Target, an HxlR family transcriptional regulator from Euryarchaeota: MKNHCKDACLCPITGIIDVVAKKWSVCIVSLLGSYECMRFNEIKRELTGISPKSLSDRLRELHREGLIHKKVYAEVPLRVEYSLTEDGRCLFEALKPLMEWVTERRSTT

Starting binder, a 74-residue minibinder: SSEEELKEEIEEGIKSLAKKYGVERVKKNLRFYMVALMSLYDIMEMPKEAKKLVKKIKKMSDEELEKEFEKIIN

Predicted complex (target, then binder):
Amino acid sequence: MKNHCKDACLCPITGIIDVVAKKWSVCIVSLLGSYECMRFNEIKRELTGISPKSLSDRLRELHREGLIHKKVYAEVPLRVEYSLTEDGRCLFEALKPLMEWVTERRSTT
Amino acid sequence: SSEEELKEEIEEGIKSLAKKYGVERVKKNLRFYMVALMSLYDIMEMPKEAKKLVKKIKKMSDEELEKEFEKIIN
Repeated sequence: MKNHCKDACLCPITGIIDVVAKKWSVCIVSLLGSYECMRFNEIKRELTGISPKSLSDRLRELHREGLIHKKVYAEVPLRVEYSLTEDGRCLFEALKPLMEWVTERRSTT
Repeated sequence: SSEEELKEEIEEGIKSLAKKYGVERVKKNLRFYMVALMSLYDIMEMPKEAKKLVKKIKKMSDEELEKEFEKIIN
């Protein structure tokens, strides 16, 4: 899995430029890659400043693009969890060196 | 200007990636790398400038983008 993503297999992901161009999408993918599986309020808590509407819209878009799974458990109240698909994992691996570079840059400046 | 400053940061990021992963890999995925970097800056510190540059990069042809890459690397 990682070897396929590491060799820049981004061409199959339709609309990838539009996905990464939207605010928060990169951060959401990064969280789900780091935490394996998260609930809506857990994601919201990690993304300081995101509105519930913005988070809902981004998650819907990521799901539509095939980058995340949405798992619904029949409980009261309903439990909904988000995780990366195989394509979402590929995106996460491609983003890691970019995130590392930006983080290191900010730490030294 | 803040936009010029952000452009320089993006160019340095592209140079760093090219050194680390090879020029051809970066060139093949240049639009992805540039847009993703700009989005990270949008969130972290320069949202107005990042949004402007994303629009520019999305509109650029592959040929125009390749010319910009050659300027960055050389």

The site is largely helical. The target offers a nonpolar surface that includes Ile16, Val20, Leu91, Leu95, Leu98 and Trp101, bordered by charged residues such as Asp18, Arg105 and Arg106. The binder lays helix 2 across it, with helices 1 and 3 at the sides. All structures and binding effects here are computed, and none is measured. Each variant is made from, and compared with, the best design so far, called the template.

The first variant combines Y33N and I43Q, and is predicted to be advantageous. Binder Tyr33 lies against the target's Leu98, which the smaller asparagine only brushes. Further along helix 2, Ile43 meets the target's Lys23 and Trp24, whereas glutamine rests on Cys27. Both sites evidently accept a polar side chain, although the contacts do not explain the gain. Both edits enter the template.

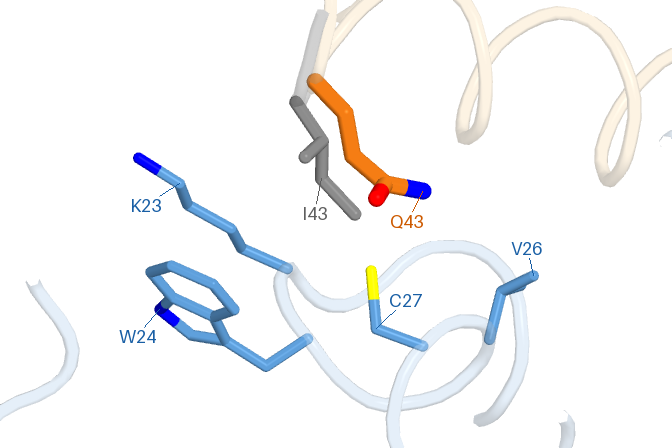
I43Q beside target Lys23, Trp24, Val26 and Cys27, with the old side chain gray, the new one orange and the target's residues blue. Here and below, any dashes link polar atoms that lie close in one sampled model; only those that persist from model to model count as bonds in the text.

With E9Q and N33S, predicted affinity decreases sharply, and the binder can no longer be placed reliably. Glu9, on binder helix 1, forms a salt bridge with the target's Arg105, and glutamine keeps the shape but lacks the charge. That is a plausible cause, though shortening Asn33, which has little contact with target Leu98, may also matter. The template stays.

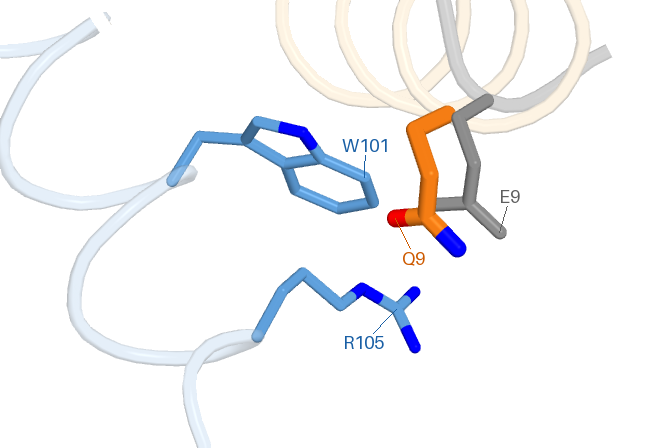
E9Q with target Trp101 and Arg105.

F32I together with Y41W gives a large predicted loss. The ring of binder Phe32 sits among the target's Leu10, Ile16, Val20, Leu91, Ala94 and Leu95. Isoleucine keeps Leu10 and Leu95 and finds Ile17, but misses the rest, suggesting that it fills this hollow poorly. Binder Tyr41 touches target Trp101 and Val102, while tryptophan finds no consistent partner. New polar contacts elsewhere do not compensate, and neither edit is kept.

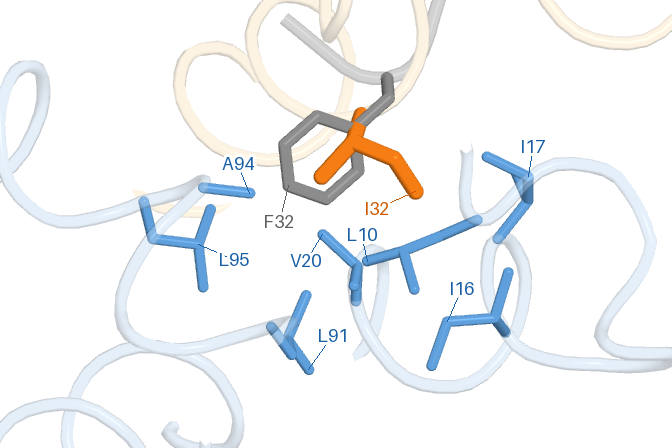
F32I among target Leu10, Ile16, Ile17, Val20, Leu91, Ala94 and Leu95.

The pair R25K and V54I is predicted to be tolerated, with essentially no change. Lysine preserves the positive charge of binder Arg25 and its salt bridge to the target's Asp7. On helix 3, isoleucine only skims the target's Ala21, as Val54 does. The template is unchanged.

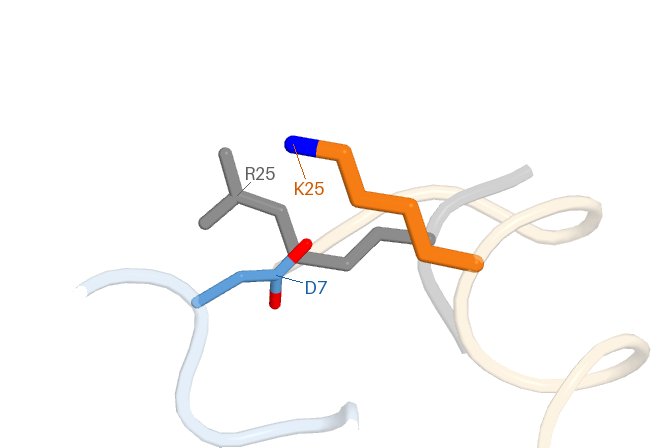
R25K next to target Asp7.

A variant carrying F32K and Q43L is far inferior by the score, and its binding mode is uncertain. Lysine would bring a charge into the nonpolar hollow that binder Phe32 occupies, and burying an unpaired charge is usually costly. This seems likelier to be the problem than leucine replacing Gln43 beside target Cys27. Both are dropped.

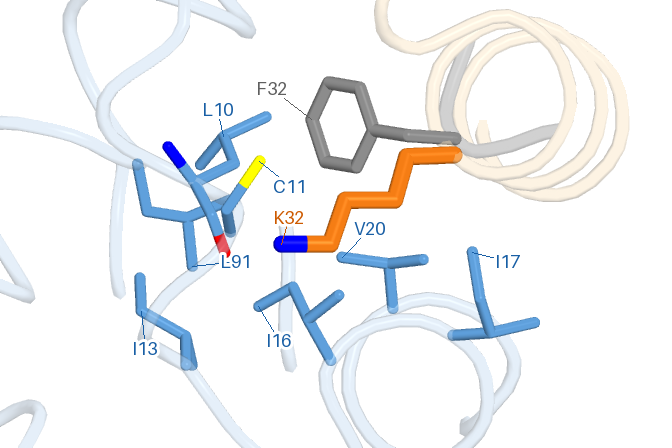
F32K, laid onto the earlier design's pose, with target Leu10, Ile16, Val20 and Leu91.

G13A with N33I is predicted to be damaging. Alanine's methyl group turns the faint contact between binder helix 1 and target Trp101 into a close one. Isoleucine at 33 meets the target's Leu10, where asparagine grazes Leu98, and binder Tyr41 loses Trp101. Other contacts form, so the cause is unclear, but added nonpolar contact evidently does not guarantee a gain. The template stands.

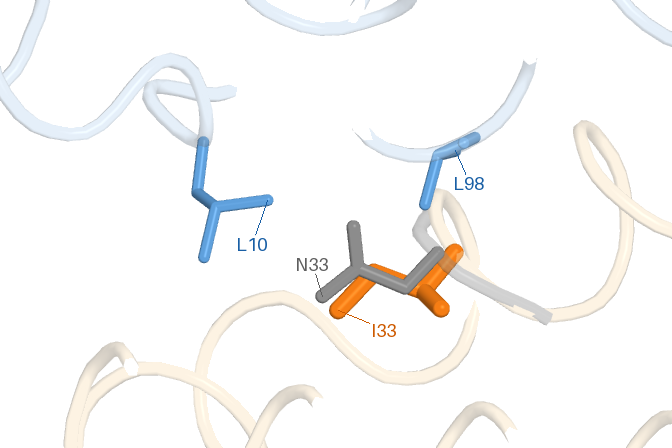
N33I with target Leu10 and Leu98.

Predicted affinity increases with R25Y and D42E. Tyrosine gives up the salt bridge from binder Arg25 to target Asp7 and lies loosely near Pro97. Glutamate at 42, longer than aspartate, stays lightly in touch with the target's Lys23 and also approaches Ala21. Elsewhere, binder Lys20 pairs with target Glu100, and binder Tyr41 leaves Trp101. The new ion pair may help, but the edited side chains' own contacts explain little. Both edits are carried forward.

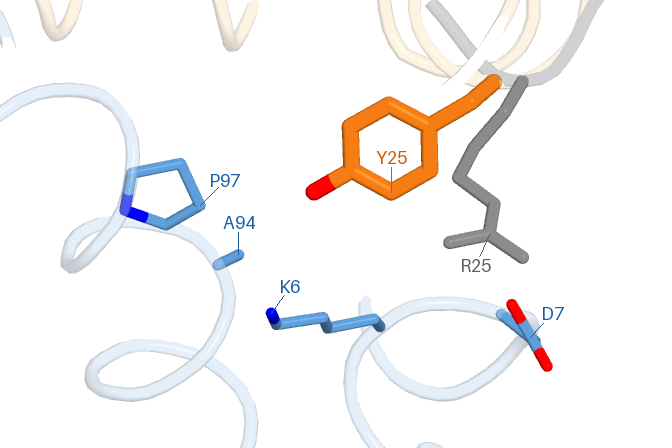
R25Y with target Lys6, Asp7, Ala94 and Pro97.

Combining F32Y, N33D and E45Q brings a large predicted loss, with no dependable model of the complex. Tyrosine would push a hydroxyl into the hollow around binder Phe32, and aspartate would put a charge near target Leu98. Glutamine removes the charge with which Glu45, in a binder loop, pairs with target Arg106. Any of these could be responsible, and none is kept.

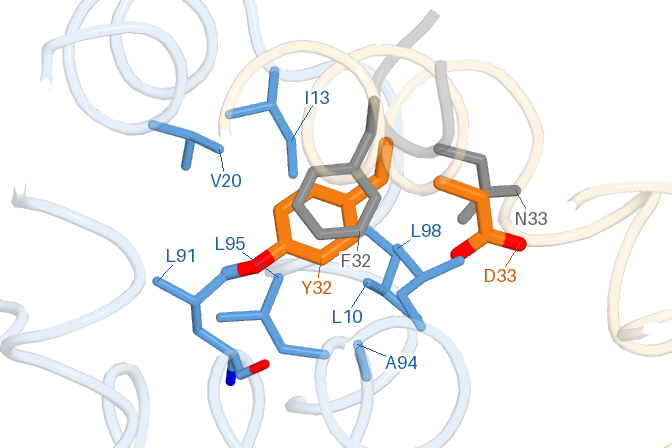
F32Y and N33D with target Leu10, Val20, Leu91, Ala94, Leu95 and Leu98.

N29Y plus L37F is predicted to be very damaging, and the binder's position becomes uncertain. In the template, binder Asn29 rests on target Leu10 and binder Leu37 on target Leu98. Both edits add a large ring to helix 2, so crowding at one or both sites is a reasonable inference. The template is retained.

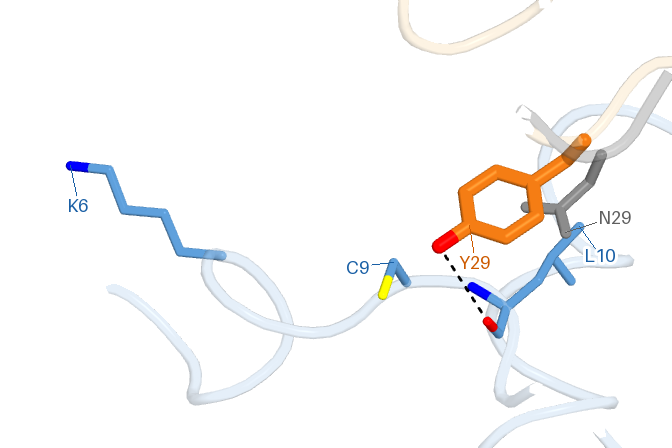
N29Y near target Lys6, Cys9 and Leu10.

The variant with V35I, Q43T and V54I is superior by the score. Isoleucine at 35 keeps the target's Val20 and Ala21 but lets go of Ile17, and isoleucine at 54 now fits against Ala21 as well. Threonine at 43 retains glutamine's partners, target Trp24 and Cys27, and adds Lys23. Binder Leu37 and Tyr41 engage target Trp101, while some contacts lapse, including the salt bridge to Glu100. V54I showed no benefit alongside R25K, so a closer fit around Ala21 may depend on its companions here. All three join the template.

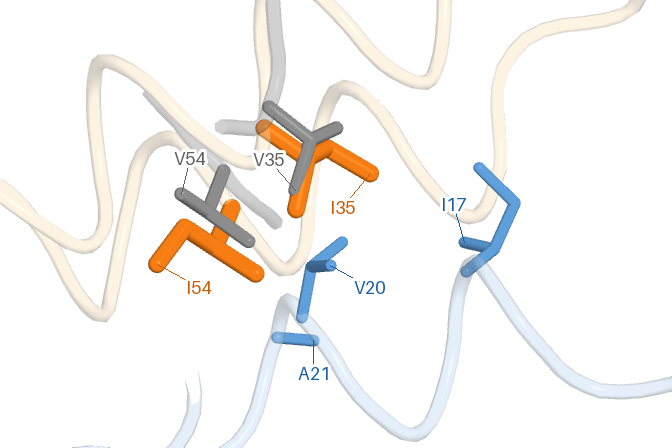
V35I and V54I with target Ile17, Val20 and Ala21.

K28R with N29H leaves predicted affinity about level. The long, basic side chain at binder position 28 stays marginal, moving from target Ala8 toward Asp7. Histidine lies against target Leu10 just as Asn29 does, so a small ring can be accommodated there. Neither edit is adopted.

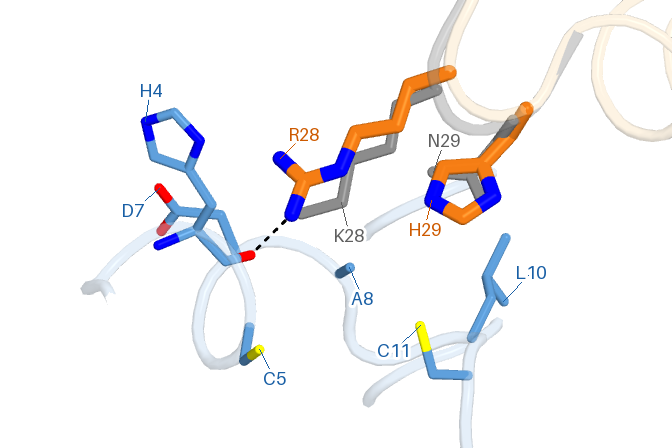
N29H and K28R with target Asp7, Ala8 and Leu10.

For N29V and A36F the predicted loss is large, and no convincing placement emerges. Binder Ala36 points toward the target's Val20, Val26, Leu95 and Leu98 with only light contact. That looks like spare room, but a phenyl ring may well overfill it. Valine, replacing Asn29 beside target Leu10, also suits helices poorly and could contribute. The template stays.

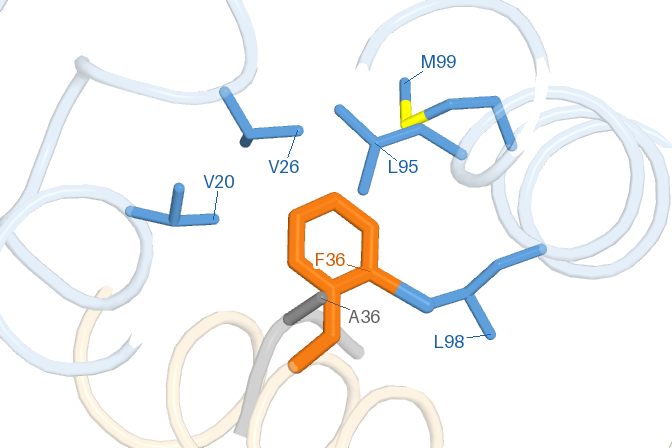
A36F facing target Val20, Val26, Leu95, Leu98 and Met99.

L17S paired with T43I is far inferior by the score, leaving the complex poorly defined. Binder Leu17 covers target Leu98 from helix 1, which a small, polar serine could hardly do. Isoleucine at 43 already sat against target Lys23 and Trp24 in the starting design, so suspicion falls mainly on L17S. Both are discarded.

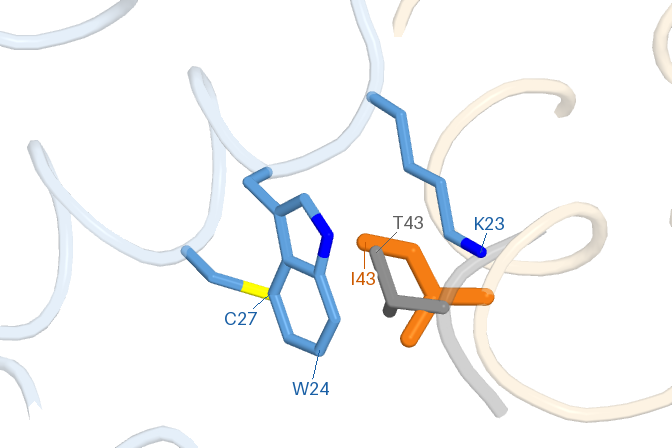
T43I with target Lys23, Trp24 and Cys27.

Predicted affinity decreases steeply with E12Q, A36V and S39V. Glutamine at 12 touches target Trp101 as glutamate does, and valine at 36 presses on the target's Val20, Leu95 and Leu98. Valine at 39 reaches target Ala21, Lys23 and Val26, but cannot make the hydrogen bond that serine donates to the backbone of Val20. Binder Leu37 and Tyr41 also leave target Trp101. The missing hydrogen bond and added bulk plausibly unsettle helix 2, and the template is unchanged.

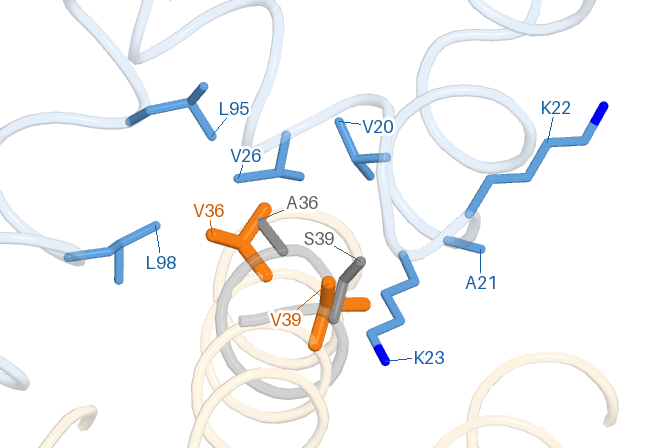
S39V and A36V with target Val20, Ala21, Lys23, Val26, Leu95 and Leu98.

F32Y with Y41W is predicted to be highly damaging, with no trustworthy binding mode. Again the tyrosine hydroxyl would face the target's nonpolar hollow, while tryptophan enlarges the binder side chain lying on target Trp101. Each edit has appeared in an earlier large loss, but neither is tested alone. They are not kept.

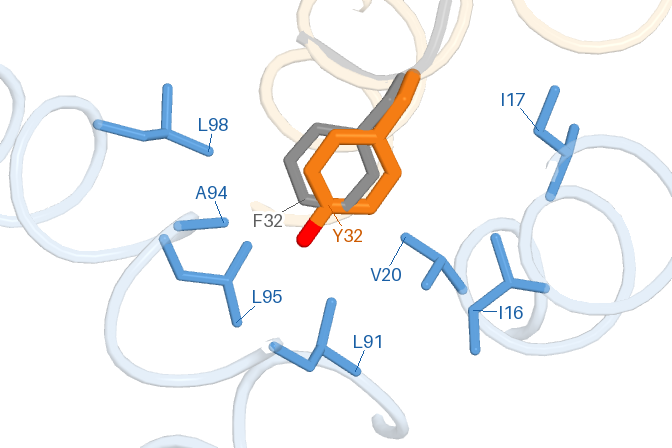
F32Y among target Ile16, Val20, Leu91, Ala94 and Leu95.

G13A and I57V together yield a predicted gain. Alanine again closes the gap to target Trp101, and it generally stabilizes a helix better than glycine. Position 57, on binder helix 3, stays clear of the target with either residue. Binder Lys20 regains target Glu100, binder Asn33 settles on Leu98, and binder Ser39 bonds to the backbone of Lys22, although binder Leu37 and Leu40 lose Trp101 and Leu98, respectively. In hindsight, N33I is the likelier culprit in the earlier G13A variant. Both edits pass into the template.

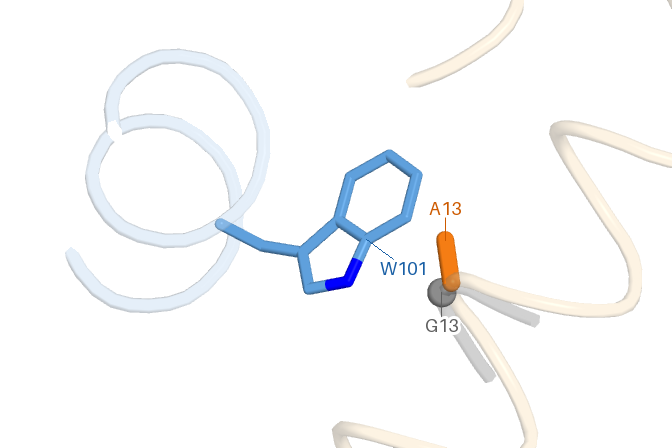
G13A against target Trp101.

A13V combined with F32L produces a large predicted loss. Valine at 13 still contacts target Trp101. Leucine at 32 keeps the target's Val20 and Leu91 and picks up Leu10 and Ile17, but loses Ile16, Ala94 and Leu95. Like isoleucine, it seems a poor substitute for the flat ring, though valine may share the blame. Neither edit is retained.

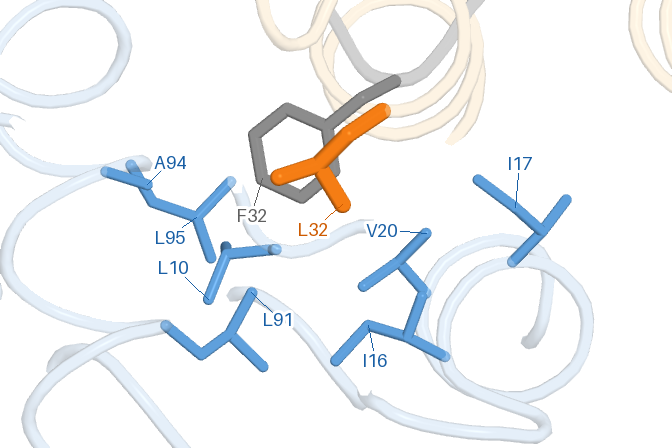
F32L among target Leu10, Ile16, Ile17, Val20, Leu91, Ala94 and Leu95.

The best design is therefore the template carrying G13A, R25Y, Y33N, V35I, D42E, I43T, V54I and I57V. It is far superior to the start by the score, and its interface is predicted with confidence.

Final binder: SSEEELKEEIEEAIKSLAKKYGVEYVKKNLRFNMIALMSLYETMEMPKEAKKLIKKVKKMSDEELEKEFEKIIN

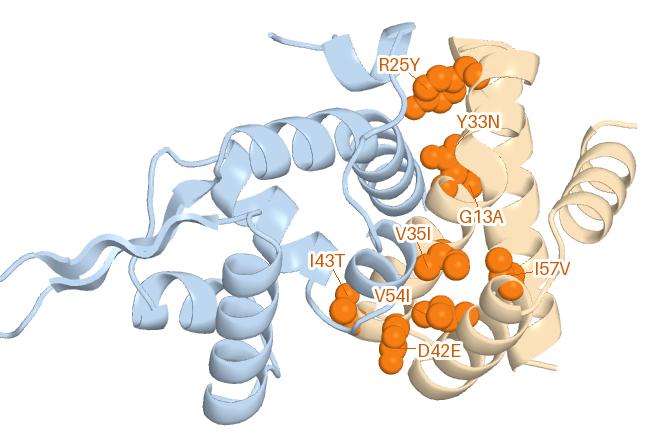
The whole final complex, with the target pale blue, the binder pale orange and the side chains that differ from the start as orange spheres.

Because edits always come in groups, the lessons for single positions are inferences. The predictions most consistently favor phenylalanine at binder position 32, set among the target's Ile16, Val20, Leu91, Ala94 and Leu95. Every variant that replaces it, whether with an aliphatic, charged or hydroxyl-bearing residue, fares far worse. Around it they favor moderate nonpolar side chains: leucines at 17 and 37 against target Leu98, Leu40 against target Val26 and Met99, isoleucines at 35 and 54 around target Ala21, and alanine at 13 against target Trp101.

The favored polar residues on the binder are Asn33 beside target Leu98, Ser39 bonding to the target's backbone, and Thr43 against target Lys23, Trp24 and Cys27. At the rim, binder Glu9, Glu45, Lys20 and Lys58 pair with target Arg105, Arg106, Glu100 and Asp18, respectively, while the salt bridge to Asp7 appears dispensable. The predictions argue against neutralizing binder Glu9 or Glu45, trading Ser39 for a nonpolar residue, shrinking Leu17, or adding bulk at positions 36, 37 and 41.